# Replacing side chains in a nanobody against a helix-turn-helix protein

The target is a PhBC6A51 family helix-turn-helix protein from Paenibacillus, possibly a single domain of it: MSRQRKVLEAQLTPQQQRAAQLFVLNEWGELLGAEGKKKTMQELADEIGIARSTLFEWKSQEHFAAYVNYLSERNLDAMRSEAYIQLMRLIRGGANGIPSVKALDLFFRRYGLLTDRTVVEDMRLEIS

The binder is a nanobody (VHH) that starts as: QVQLVESGGGLVQAGGSLRLSCTASGRTDDIYVIAWFRQAPGKERDRVSAIYTNVDYTWYHDSVKGRFTISRDNAKNTVYLQMNSLKPEDTAVYYCAASLLLLARGPSTYNYWGQGTQVTVSS

Both chains are numbered sequentially, with no antibody numbering scheme. All structures and changes in binding are predicted, not measured.

The site is mostly helical. Binder L102 and L103, in CDR3, cover a hydrophobic patch formed by target V24, L25, W28 and L71. CDR1 meets target R5, while CDR2 reaches from target R18 and L22 to the loop holding E30 and L31. Each candidate is compared with the working design, the best sequence so far.

## L101->G, R105->Y and T109->D

Upon these replacements, the complex is predicted to form about as readily. G101 gives up leucine's packing against target R74. Y105 only grazes target W28, whereas arginine bonds to its backbone and forms a salt bridge with target E30. Position 109 still just brushes target A78. The lost contacts appear dispensable, and the working design is unchanged.

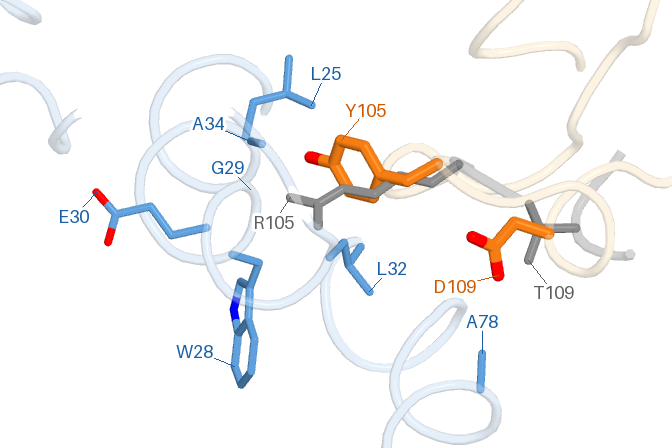
R105->Y and T109->D with target W28, E30 and A78, showing old side chains in gray, new ones in orange and target residues in blue. Each close-up shows one of several predicted models, with close polar atoms joined by dashes; the description keeps to bonds found in a majority of the models.

## Y57->K and S108->K

If Y57->K and S108->K are introduced, binding is expected to improve. Y57 rests on target E30 and L31 and hydrogen-bonds to the E30 backbone. K57 keeps L31, adds target L22 and forms a salt bridge with target E47. Lysine's greasy stem and charged tip plausibly suit this mixed surface, despite positive target R18 nearby. K108 loses serine's hydrogen bond to target E82. Both replacements enter the working design.

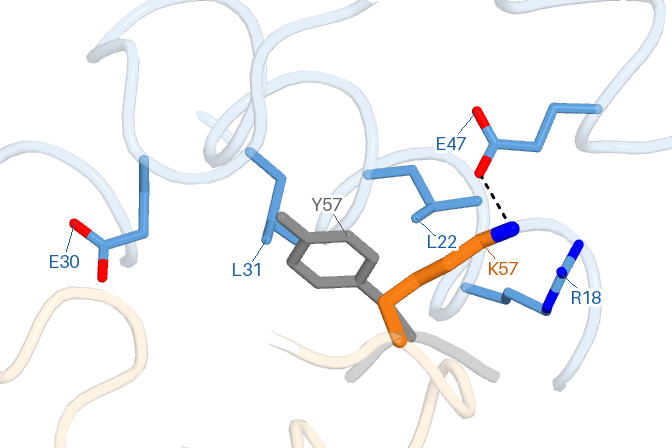
Y57->K with target R18, L22, E30, L31 and E47.

## Y32->Q and V55->Q

This pair probably makes a far worse binder, according to the prediction. Y32 hydrogen-bonds to target R5, E9 and Y67 and lies against R5, Q21 and L71, while V55 touches target R18, Q21 and L22. Flexible, polar glutamines may substitute poorly for that packing, but the candidate cannot be placed reliably on the target, so its contacts are unknown. It is discarded.

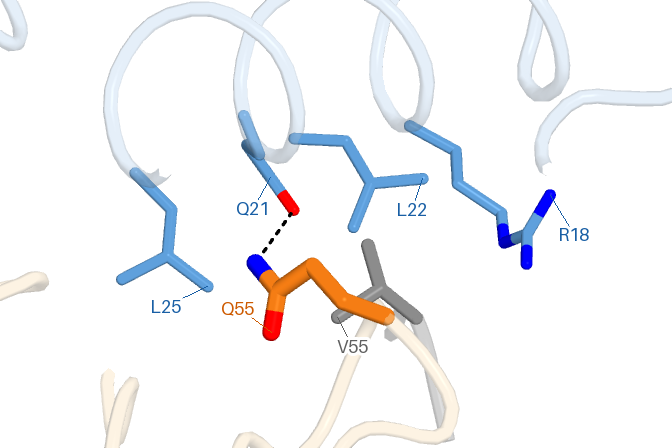
V55->Q with target R18, Q21, L22 and L25.

## Y52->V and L101->P

The computed effect of Y52->V and L101->P on binding is strongly negative. Y52 touches target L25, E30 and L31 and hydrogen-bonds to E30, whereas V52 meets only target L32. Position 101 moves from target R74 to A78. The whole binder shifts, breaking the salt bridge from its R47 to target E30. The missing aromatic ring or proline's constrained backbone could be responsible, and neither replacement is kept.

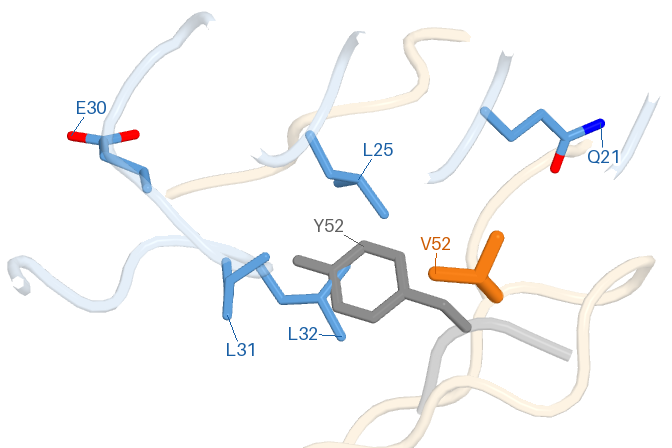
Y52->V with target L25, E30, L31 and L32.

## D30->G and L103->I

With D30->G and L103->I, the modelled complex forms about as readily. G30 loses contact with target M1 but retains the hydrogen bond to target R5, which needs only the binder's backbone. I103, as hydrophobic as leucine and similar in size, preserves the packing against target V24, L25, W28 and N75. The working design stays as it is.

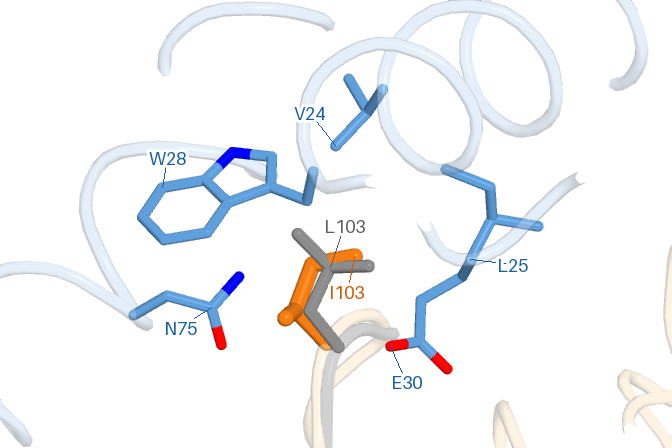
L103->I with target V24, L25, W28 and N75.

## L101->P and L102->I

If L101->P and L102->I are introduced, binding is predicted to weaken greatly. P101 still touches target R74, and I102 keeps target Q21, L25 and L71, losing only V24. So small a contact change hardly explains the outcome. Proline has now featured in two large setbacks and may strain the loop, though it is not tested alone. Both replacements are dropped.

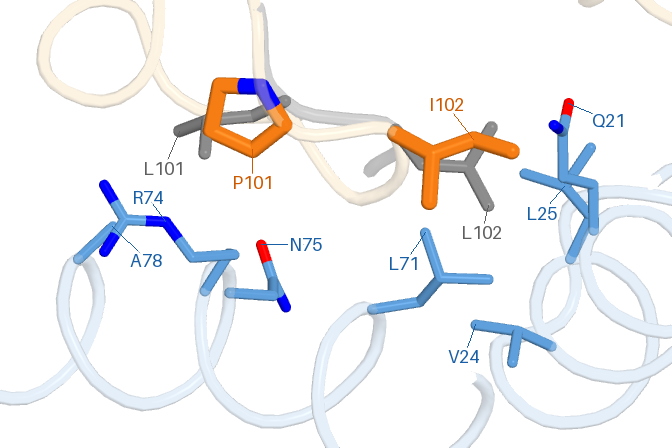
L101->P and L102->I with target Q21, V24, L25, L71 and R74.

## D29->A and R105->D

This pair is probably neutral for predicted binding. Position 29 only skims target R5 either way. D105 loses arginine's hydrogen bond to target W28 and its salt bridge with target E30. Tolerance of even a charge reversal suggests that this bridge adds little, perhaps because water competes for the charges. Neither replacement is carried forward.

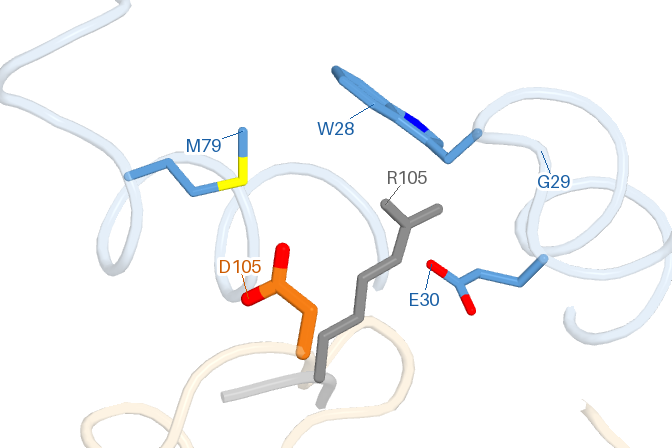
R105->D with target W28, G29 and E30.

## N54->I and L103->N

The predicted effect of N54->I and L103->N on binding is sharply negative. I54 still touches target Q21 but loses the hydrogen bond to it. N103 stays against target W28 and N75 while letting go of V24 and L25. A polar amide is probably a poor cover for that hydrophobic patch, although either replacement may contribute. The working design stands.

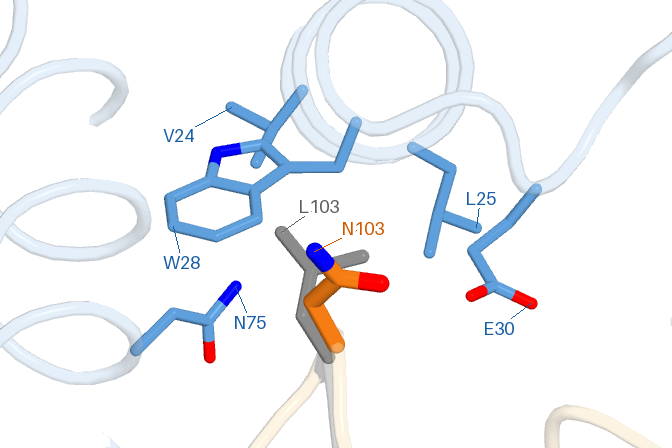
L103->N with target V24, L25, W28 and N75.

## Y32->H and R105->I

Upon Y32->H and R105->I, the complex is expected to form less readily. The smaller, more polar H32 holds target R5 but loses E9, Q21, Y67 and L71. I105 trades target W28 and E30 for L31 and L32, and the binder shifts, losing the bonds from its R47 and Y52 to target E30. Since other replacements at 105 are tolerated, histidine is the likelier cause, though isoleucine may encourage the shift. Neither is kept.

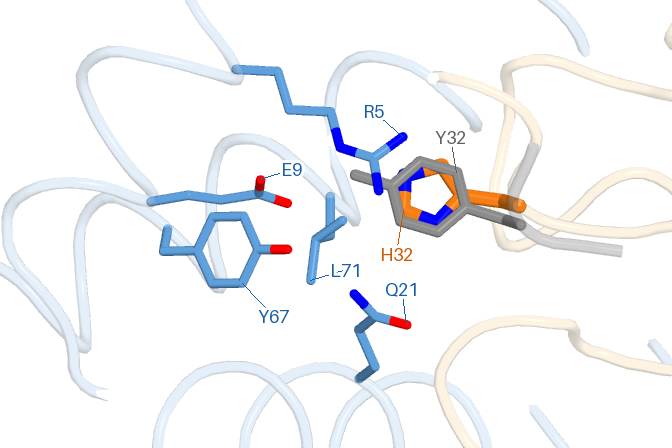
Y32->H with target R5, E9, Q21, Y67 and L71.

## K57->R and L103->F

If K57->R and L103->F are introduced, modelled binding weakens greatly. R57 preserves the salt bridge with target E47, but leaves target L22 and lies near the like charge of K39. F103 contacts target W28, E30 and N75 and, like asparagine, misses V24 and L25. Its ring may not fit where leucine does, suggesting that shape matters alongside hydrophobicity. The candidate is set aside.

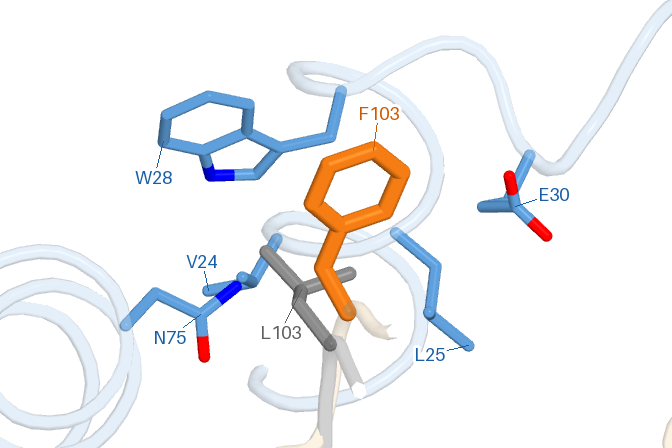
L103->F with target V24, L25, W28, E30 and N75.

## Y32->F and K108->S

The prediction for this pair is a better binder. F32 lacks tyrosine's hydroxyl and loses the hydrogen bonds to target R5, E9 and Y67, yet still lies against R5, Q21 and L71. Ring packing therefore seems to matter more than those bonds. S108 restores the starting residue and, like lysine, makes no lasting contact here. The contacts do not explain the gain. Both replacements join the working design.

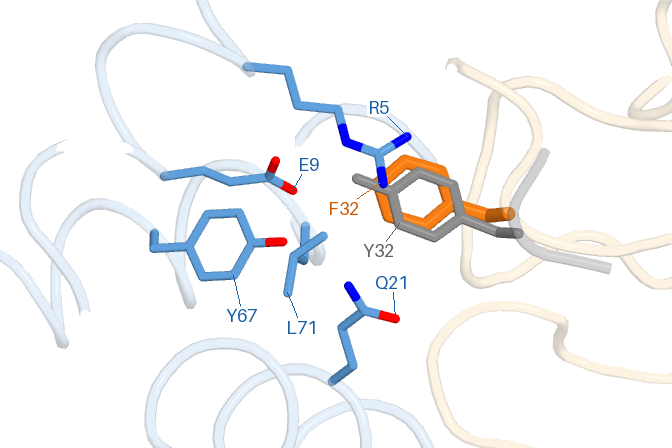
Y32->F with target R5, E9, Q21, Y67 and L71.

## F32->K and K57->M

The effect of F32->K and K57->M on computed binding is strongly negative. K32 gains a salt bridge with target E9, but sacrifices the ring's packing and puts a positive charge beside target R5. M57 retains target L22 and L31 but, being uncharged, loses the salt bridge with E47. Either change could be costly, and the working design keeps F32 and K57.

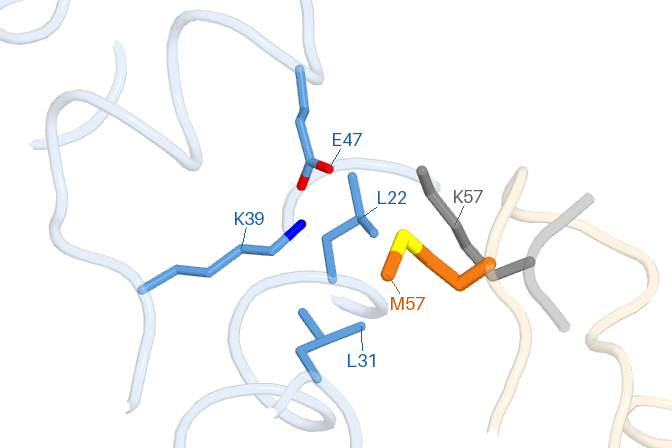
K57->M with target L22, L31, K39 and E47.

## Y52->W and L102->F

With Y52->W and L102->F, the complex is predicted to form about as readily. W52 stays on target L25 without tyrosine's hydrogen bond to target E30. F102 meets the same target residues as leucine: Q21, V24, L25 and L71. The larger side chains appear to be accommodated, with some rearrangement of neighbouring contacts, but are not adopted.

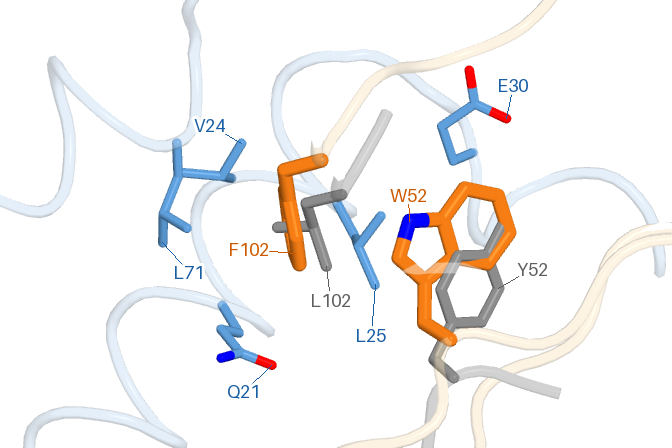
Y52->W and L102->F with target Q21, V24, L25, E30 and L71.

## T58->I, L101->F and T109->S

If these replacements are introduced, binding is expected to improve. F101 extends leucine's contact with target R74 to N75, plausibly because a ring offers a broader surface. Neither threonine has a steady contact, whereas I58 grazes target L31 and S109 grazes target N75 and A78. New hydrogen bonds also link binder N54 to target R5 and binder R105 to the backbone of target G29. The credit cannot be divided, and all three are carried forward.

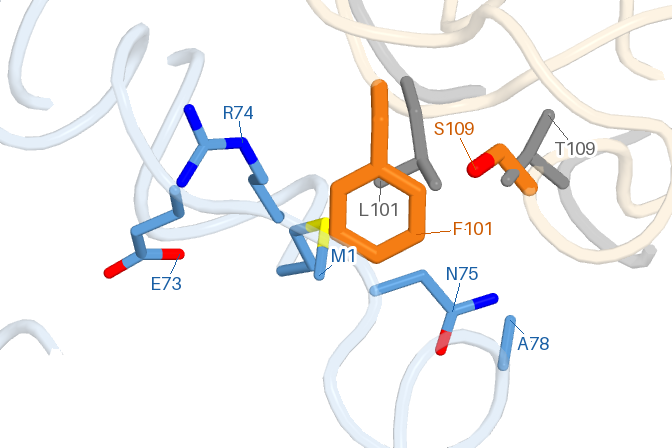
L101->F and T109->S with target R74, N75 and A78.

## Y52->L and L102->F

This pair probably gives a worse binder, as modelled. Y52 rests against target L25 and L31, whereas L52 finds no stable partner. F102 again preserves leucine's contacts. Because F102 is tolerated alongside W52, losing the ring at 52 is the likelier cause, although the working design has changed in between. Neither replacement is retained.

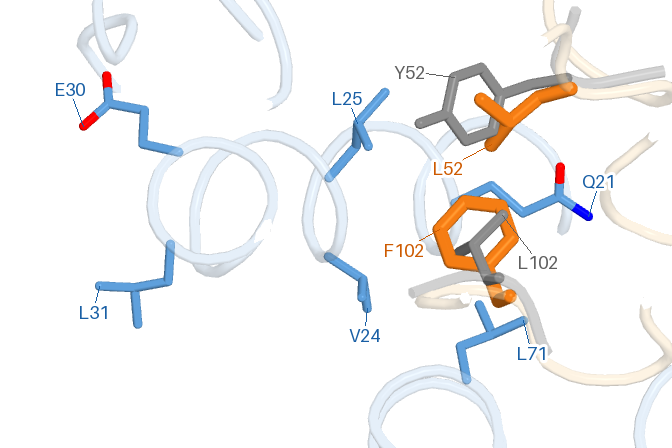
Y52->L and L102->F with target Q21, V24, L25, L31 and L71.

## The resulting design

The best design carries Y32->F, Y57->K, T58->I, L101->F and T109->S. It has a confidently modelled interface and is predicted to bind far better than the starting nanobody.

Its sequence is: QVQLVESGGGLVQAGGSLRLSCTASGRTDDIFVIAWFRQAPGKERDRVSAIYTNVDKIWYHDSVKGRFTISRDNAKNTVYLQMNSLKPEDTAVYYCAASLFLLARGPSSYNYWGQGTQVTVSS

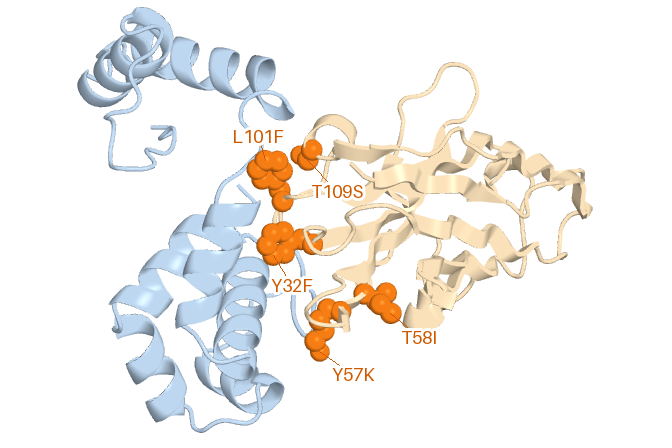
The final complex, with the target in pale blue, the binder in pale orange and side chains that differ from the start as orange spheres.

## What this target wants

Because replacements come in groups, preferences at single positions are inferences. The predictions favor hydrophobic cover for target V24, L25, W28 and L71, with leucine or phenylalanine at binder position 102 and leucine or isoleucine at 103.

Around that core, they favor rings on the binder: phenylalanine at 32 against target R5, Q21 and L71, tyrosine or tryptophan at 52 against target L25, and phenylalanine at 101 against target R74 and N75. They also favor lysine at 57, spanning target L22, L31 and E47, and keeping binder N54 and V55. Binder positions 29, 30 and 105 look more permissive.

On the binder, the predictions argue against proline at 101, isoleucine at 102, asparagine or phenylalanine at 103, aliphatic side chains at 52, arginine or methionine at 57, and glutamine, histidine or lysine at 32.